User: A loop methionine, lying against both antibody chains, marks this site on bile acid 7-alpha dehydratase from Actinomycetes.

The target sequence is: MDLEAVESIRSLKYRYLRSLDLKQWDEFADTFTPDATGDYGSPSGGMPLRFTGRDAIVDYMRSALSANIITVHVATHPEIEVDGETATGSWCLEDTVIVPEYRVLIRGAAYYRDRYRRDDGRWRIAHTGYERIFEATMSLDALPGFTLTANRWAPAESA

The starting antibody Fv is: VH: QVQLVESGGGVVQPGRSLRLSCAASGFTVSDYYMHWVRQAPGKGLEWVAVIISRGDTTYSVDSVKGRFTISRDNSKNTLFLQMNSLRAEDTAVYYCAKKSSKTSPSKPLDVWGQGTTVTVSS VL: QSVLTQPPSVSAAPGQKVTISCSGSSSSVLDFGPSWYQQLPGTAPKLLIYDTSKRPSGIPDRFSGSKSGTSTTLGITGLQTGDEADYYCGTSLYRGPSIVFGGGTKLTVL

The predicted pose of the binder on its target:
Amino acid sequence: MDLEAVESIRSLKYRYLRSLDLKQWDEFADTFTPDATGDYGSPSGGMPLRFTGRDAIVDYMRSALSANIITVHVATHPEIEVDGETATGSWCLEDTVIVPEYRVLIRGAAYYRDRYRRDDGRWRIAHTGYERIFEATMSLDALPGFTLTANRWAPAESA
Amino acid sequence: QVQLVESGGGVVQPGRSLRLSCAASGFTVSDYYMHWVRQAPGKGLEWVAVIISRGDTTYSVDSVKGRFTISRDNSKNTLFLQMNSLRAEDTAVYYCAKKSSKTSPSKPLDVWGQGTTVTVSS
Amino acid sequence: QSVLTQPPSVSAAPGQKVTISCSGSSSSVLDFGPSWYQQLPGTAPKLLIYDTSKRPSGIPDRFSGSKSGTSTTLGITGLQTGDEADYYCGTSLYRGPSIVFGGGTKLTVL
């Protein structure tokens, strides 16, 4: 039982989620090993979102979120197993995505199945991926009382 | 005055290679998602490949994966499609196209080239 | 079922209105503002409608777009013989880097 490694892996995953939501791309990249792989499933009717290499994962996320998309990723109740310099983790994800340009709200849940590796005393994500339990979309126009009163990513002229 | 011009099409035997070029003018090719779309004779449009804006990550349709490589040369403002191990079913007009937005990958293809014809025939 | 489904052909007389439908496999397929492309005989496709209903500069207002439920529709009023073309709907999917096209609809002006 390696409680120090478990706590380090928890902190690593929290940093992955925060840096993604806050679009802190250098810090997001630093959560991965250079050879990391990703598997974010297949969107309905779309091609598989599979990546080889840290740069591919980061390039995809930066580009996909560059259009002022609002995301909040919350992951809970991890099950983490450490085996020397490698580890696995399962996490329950709930996410909220607001796409102001198209007035869409997206809600979903998934389970991450991660692999971690310790290199030079630091734990990093060697593989991350998830399978959706559900994903649902709603038009914000169907919510007449919904008013977006704060948006960190709003264009500068909105003030 | 935004323009895309394809070249490099031709008639080739199965198993051979071709390299298509797409010269861009009026915009910087690395600032946009750049796509290849093809159209077989008498058929509809089929998306082939994309290279993302400001990065080297590419995607392609399963039928060409491992055979076709999309790339660009930023110094020449030119997009490429390297087509290896060509098959008869790759016979089509090949168009290059630009996404309309630098920042939104969901936007449509607003500028298209005239196309270049690839015929794979034994 | 294809992600986007179009009728193979439609026809109408000059001066009339025609609509071309494009059905998504689900309503989420059209969330990111479908587009329409016109391909005149022997030419490259041209963007006709984007973000469901917006027209690029130079596209006349007799071309219109709309969306309801799982379908998007291109409308053409005051039909002219020069409108005879193939019409493709297109969409981007949430988290997808590709463009998905419908099978195309041939418009004949009789």

How should I read the comparisons?

Expert: All structures and effects on binding are predictions, not measurements, and may be mistaken. Each candidate is compared with the working design, the best so far. H: and L: mark the antibody's heavy and light chains, and target residues have no prefix. Numbering is sequential along each chain.

User: What does H:Ile52 to Asn do in CDR-H2?

Expert: It leaves the score about level, so the working design stays. H:Ile52 rests against Asp59 on a target helix, whereas asparagine finds no lasting partner. The pose shifts, and H:Arg54 forms a salt bridge with Asp59 while packing is lost at Ser63, Gly45 and Val97. These changes may offset each other.

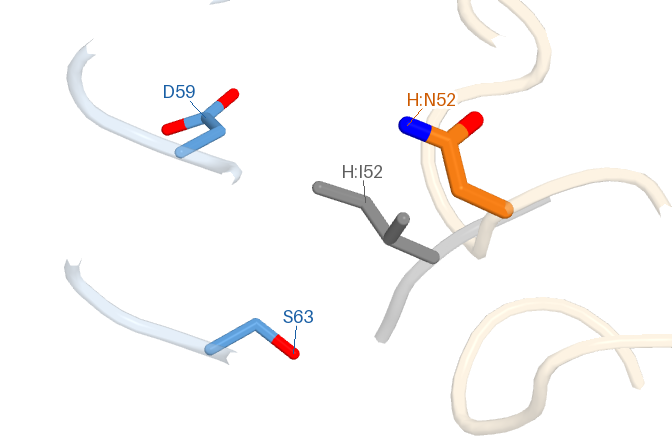
H:Ile52 to Asn near Asp59 and Ser63, with the old side chain in gray, the new one in orange and target residues in blue. Only one of the repeated predictions is pictured each time, with dashes for its possible hydrogen bonds; the text counts only contacts that most of the models share.

User: And H:Lys107 to Asn, in CDR-H3?

Expert: This candidate is predicted to bind worse and is dropped. The lysine makes a salt bridge with Glu101, which neutral asparagine cannot do. Losing that charge pair is a plausible cause, though the new pose is too uncertain to interpret.

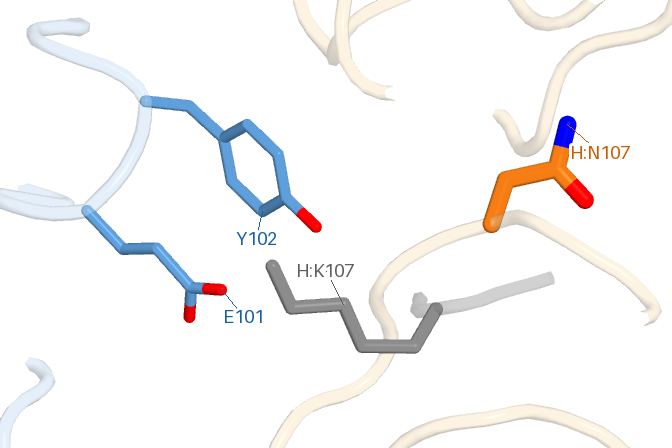
H:Lys107 to Asn, with Glu101 and Tyr102.

User: What about its neighbor, H:Ser106 to Tyr?

Expert: The calculation favors it, and it enters the working design. Serine hydrogen-bonds to Tyr102. Tyrosine instead bonds to the backbone of Ala64 and lies against Ile69. The larger side chain probably helps by covering a nonpolar surface while still providing a polar anchor.

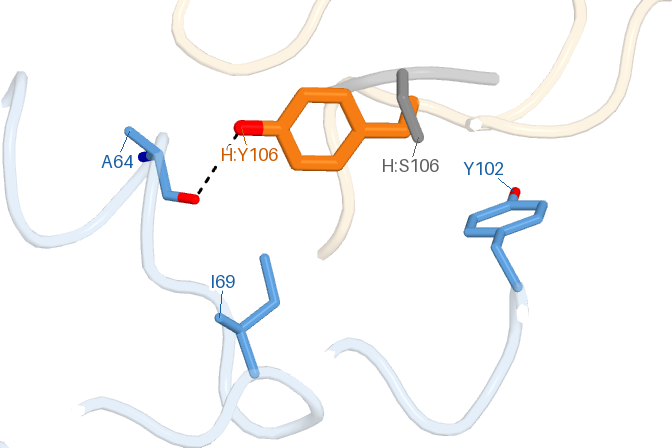
H:Ser106 to Tyr, with Ala64, Ile69 and Tyr102.

User: How does H:Gly55 to Val fare in CDR-H2?

Expert: The score is essentially unchanged, and the candidate is set aside. Glycine has no stable contact, while valine reaches Asp59. L:Ser28 also meets Thr137, but H:Ile52 leaves Asp59, so the packing may be mostly redistributed.

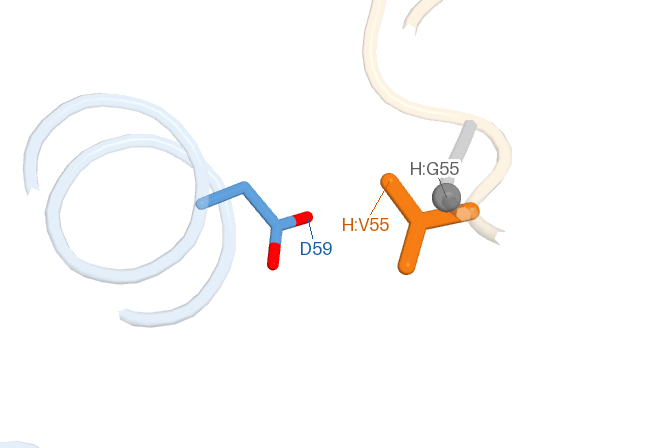
H:Gly55 to Val beside Asp59.

User: Suppose H:Gly55 to Val comes with H:Pro105 to Ile and L:Gly96 to Ser?

Expert: Together they are predicted to stabilize the complex, and all three are carried forward. H:Val55 lies against Asp55 and Asp59. In CDR-H3, isoleucine keeps the proline's contact with Ser63 and extends to Ala64. In CDR-L3, serine only grazes Pro43, Gly46 and Met47, where glycine has no regular partner. Further packing appears between H:Thr57 and Ala56, H:Tyr106 and Ala64, and L:Ser28 and Thr137.

Fuller coverage of the helix could explain the gain. Valine alone makes no clear difference, so the other mutations probably matter, but neither is tested separately.

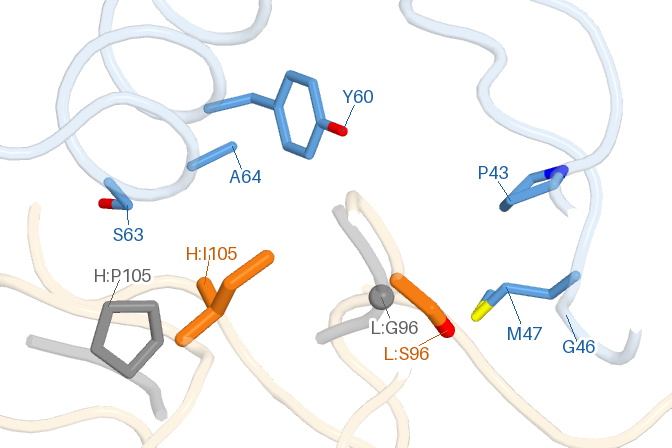
H:Pro105 to Ile and L:Gly96 to Ser, with Pro43, Gly46, Met47, Tyr60, Ser63 and Ala64.

User: What happens with H:Thr103 to Glu, L:Ser92 to Thr and L:Tyr94 to Phe?

Expert: The calculation has no real preference, so none is kept. Either residue at H:103 merely brushes Arg62, Ser63 and Ser66, and neither at L:92 engages the target. Phenylalanine at L:94 covers Val97, Ile106 and Glu135 just as tyrosine does, suggesting that these strand residues need the ring more than its hydroxyl.

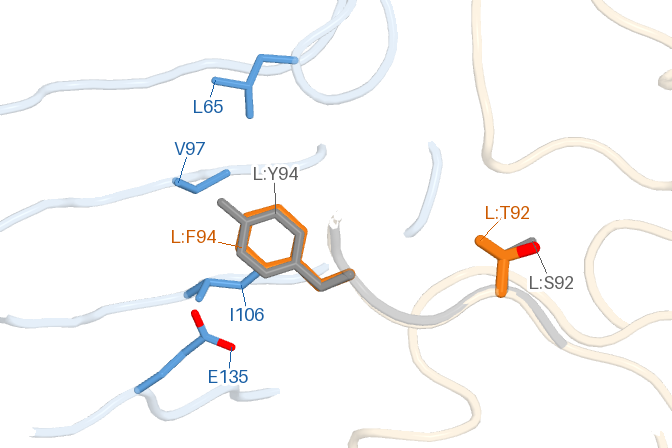
L:Tyr94 to Phe and L:Ser92 to Thr, with Leu65, Val97, Ile106 and Glu135.

User: And H:Ile52 to His, H:Thr103 to Tyr and L:Asp31 to His?

Expert: That combination is inferior by the score, and the working design stands. The contact at H:52 moves from Asp59 to Tyr60, while H:103 stays peripheral. In CDR-L1, histidine retains the aspartate's packing with Val104 and hydrogen bond to Thr137, and adds packing with Thr137 and Met138. However, H:Thr57 loses Ala56, L:Ser28 loses Thr137 and L:Leu93 loses Gly45. The bulkier rings may unsettle their neighbors, but no single mutation can be blamed.

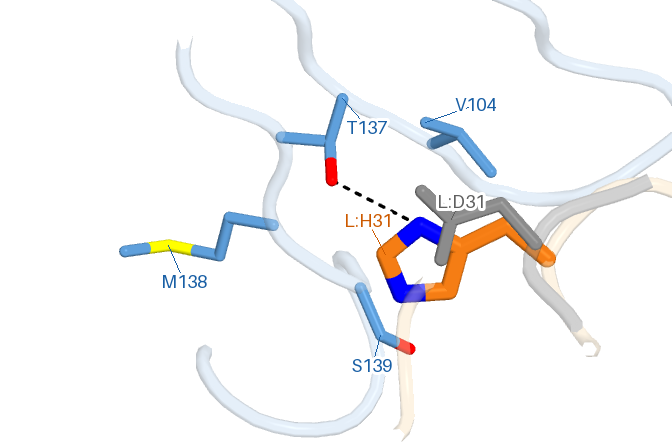
L:Asp31 to His, with Val104, Thr137, Met138 and Ser139.

User: What does L:Arg95 to Gly do in CDR-L3?

Expert: Predicted binding is about the same, and arginine stays. Its side chain hydrogen-bonds to Tyr130 and the Tyr40 backbone, touches Leu49 and forms a salt bridge with Glu135. Glycine keeps only the bond from its own backbone to Tyr60, and neighboring contacts with Gly45 and Glu135 also disappear. The contacts do not readily explain so little change, though relief of repulsion from Arg132 may compensate.

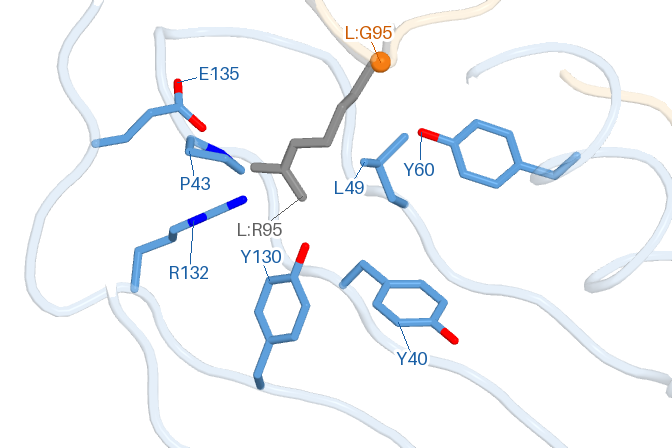
L:Arg95 to Gly, with Tyr40, Leu49, Tyr60, Tyr130, Arg132 and Glu135.

User: How about H:Tyr33 to Phe, L:Phe32 to Glu and L:Asp51 to Gly?

Expert: The modelled interface deteriorates sharply, and the candidate is discarded. In CDR-H1, phenylalanine still touches Ser63 but lacks the tyrosine's hydrogen bond to it. L:Phe32 covers Val99, Tyr102 and Ile106, whereas glutamate only skims Glu101 and Tyr102. In CDR-L2, glycine gives up the aspartate's hydrogen bond and packing with Tyr102. H:Lys107 also loses its bond to Tyr102, although H:Arg54 gains a salt bridge with Asp59.

Replacing a ring on a hydrophobic patch with an acid near Glu101 looks costly, but its share cannot be separated from the rest.

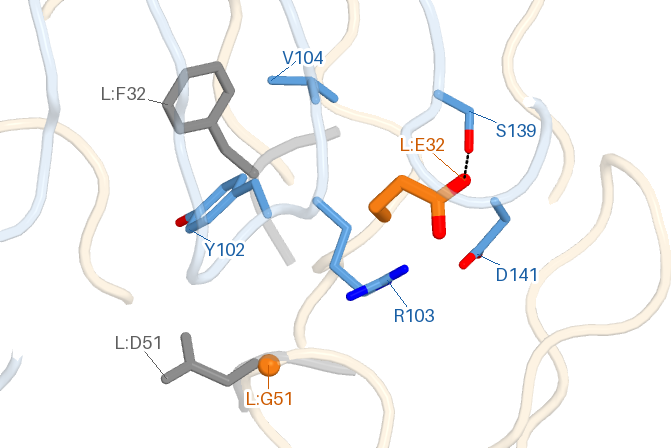
L:Phe32 to Glu and L:Asp51 to Gly, with the old binder overlaid on the new pose near Tyr102, Arg103, Val104, Ser139 and Asp141.

User: What comes of H:Ile105 to Tyr?

Expert: It is predicted to destabilize the complex, so isoleucine remains. Tyrosine keeps Ser63 and Ala64 and also reaches Tyr60, but L:Phe32 comes away from Ile106. This position may suit a compact nonpolar residue, with a large ring disturbing the fit elsewhere.

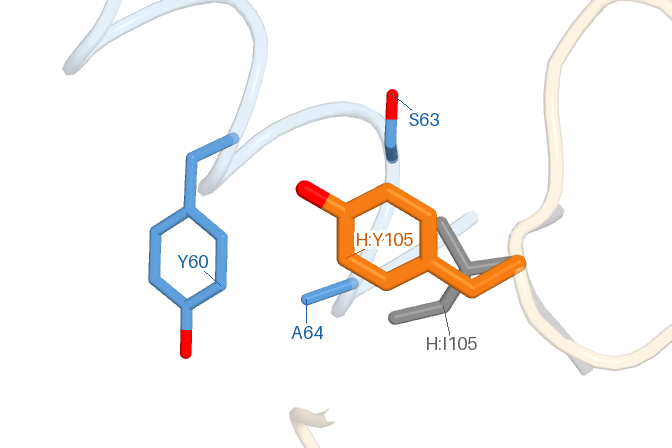
H:Ile105 to Tyr, with Tyr60, Ser63 and Ala64.

User: And L:Asp51 to Val, L:Ser96 to Thr and L:Pro97 to Ile?

Expert: The calculation disfavors the set, and it is not adopted. Valine removes a negative charge near Glu101 and rests against Glu101 and Tyr102, but forfeits the hydrogen bond to Tyr102. Threonine turns a glancing contact with Pro43 into packing, and L:97 switches from Met47 to Tyr60.

Salt bridges form from H:Arg54 to Asp59 and from L:Lys54 to Glu101. Yet along the helix, H:Val55 loses Asp59, H:Thr57 loses Ala56 and H:Tyr106 loses its bond to Ala64. The losses apparently outweigh the gains, though which mutation is responsible is unclear.

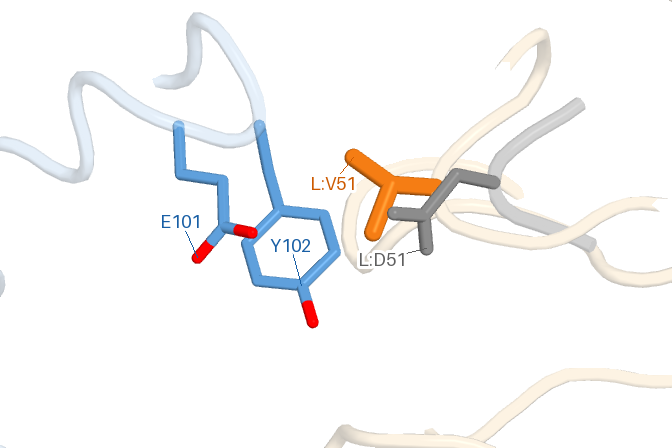
L:Asp51 to Val, with Glu101 and Tyr102.

User: What about H:Tyr106 to Phe, L:Ser28 to His and L:Pro97 to Ala?

Expert: This candidate is predicted to bind worse and is left behind. Without the hydroxyl, H:106 cannot bond to the Ala64 backbone, and its ring leaves Ala64 and Ile69 for Tyr102. Alanine loses the proline's contact with Met47, and L:Phe32 loses Ile106. Histidine keeps Thr137 and adds a hydrogen bond to Ser44. The changes at H:106 and L:97 are both plausible causes.

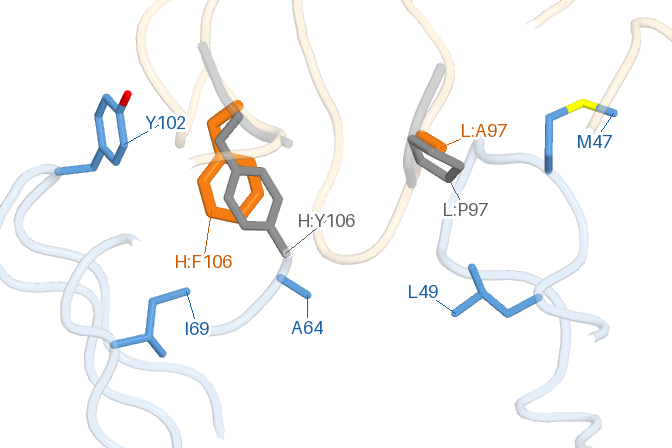
H:Tyr106 to Phe and L:Pro97 to Ala, with Met47, Leu49, Ala64, Ile69 and Tyr102.

User: How does H:Tyr59 to Ile compare, in CDR-H2?

Expert: It roughly ties by the score, so the working design is unchanged. Tyrosine lies against Met47 and Phe51, while isoleucine reaches only Met47. H:Tyr106 trades Ala64 for Tyr102, and L:Phe32 loses Ile106. Why these losses cost so little is not evident from the contacts.

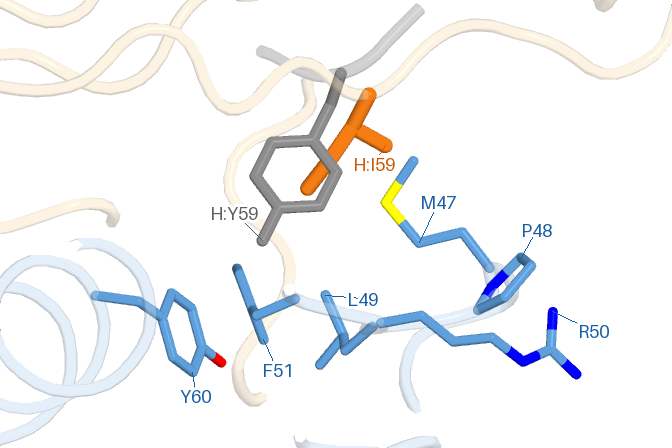
H:Tyr59 to Ile, with Met47, Leu49, Phe51 and Tyr60.

User: And H:Tyr59 to Phe?

Expert: The modelled interface improves, and this becomes the working design. Phenylalanine keeps Met47 and Phe51 and adds Leu49. H:Ile52 gains Tyr60, while H:Val55 loses Asp59. A ring without a hydroxyl probably settles more fully into this hydrophobic patch, which isoleucine is too short to span.

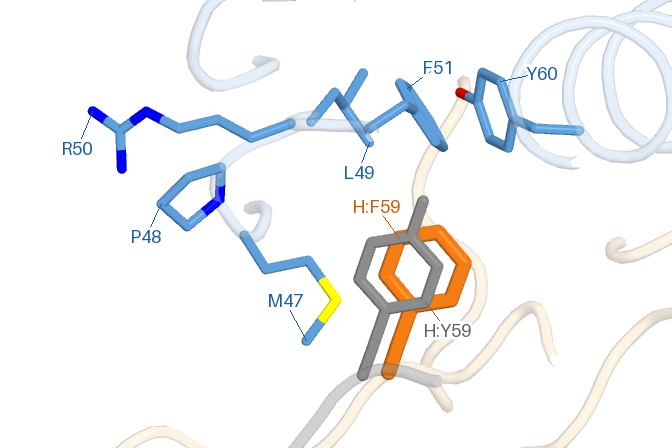
H:Tyr59 to Phe, with Met47, Leu49, Phe51 and Tyr60.

User: Which candidate ranks highest overall?

Expert: That one, which is far superior to the start by the score. It carries H:Gly55 to Val, H:Tyr59 to Phe, H:Pro105 to Ile, H:Ser106 to Tyr and L:Gly96 to Ser, and its interface is modelled with confidence.

Its sequence is: VH: QVQLVESGGGVVQPGRSLRLSCAASGFTVSDYYMHWVRQAPGKGLEWVAVIISRVDTTFSVDSVKGRFTISRDNSKNTLFLQMNSLRAEDTAVYYCAKKSSKTSIYKPLDVWGQGTTVTVSS VL: QSVLTQPPSVSAAPGQKVTISCSGSSSSVLDFGPSWYQQLPGTAPKLLIYDTSKRPSGIPDRFSGSKSGTSTTLGITGLQTGDEADYYCGTSLYRSPSIVFGGGTKLTVL

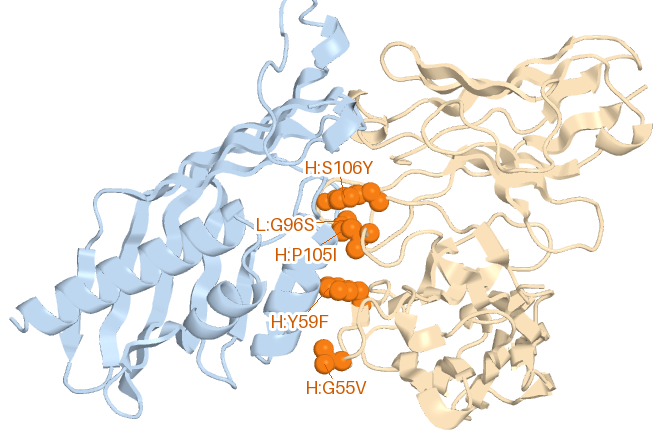
The whole complex, with the target in pale blue, the binder in pale orange and side chains that differ from the start as orange spheres.

User: So what does this target want from a binder?

Expert: The predictions favor phenylalanine at H:59 across Met47, Leu49 and Phe51, tyrosine at H:106 against Ala64 and Ile69, and a positive charge at H:107 facing Glu101. At H:105 they prefer isoleucine to a bulky tyrosine against the helix. Each of these preferences rests on a single mutation.

Less directly, grouped mutations support an aromatic L:32 over Val99, Tyr102 and Ile106, a hydrogen-bonding L:51 for Tyr102, and proline at L:97 beside Met47. Either tyrosine or phenylalanine seems to serve at L:94, and the side chain at L:95 appears dispensable despite its many contacts. The calculation disfavors stripping contacts from around Glu101 and Tyr102, or adding bulk at the expense of existing packing.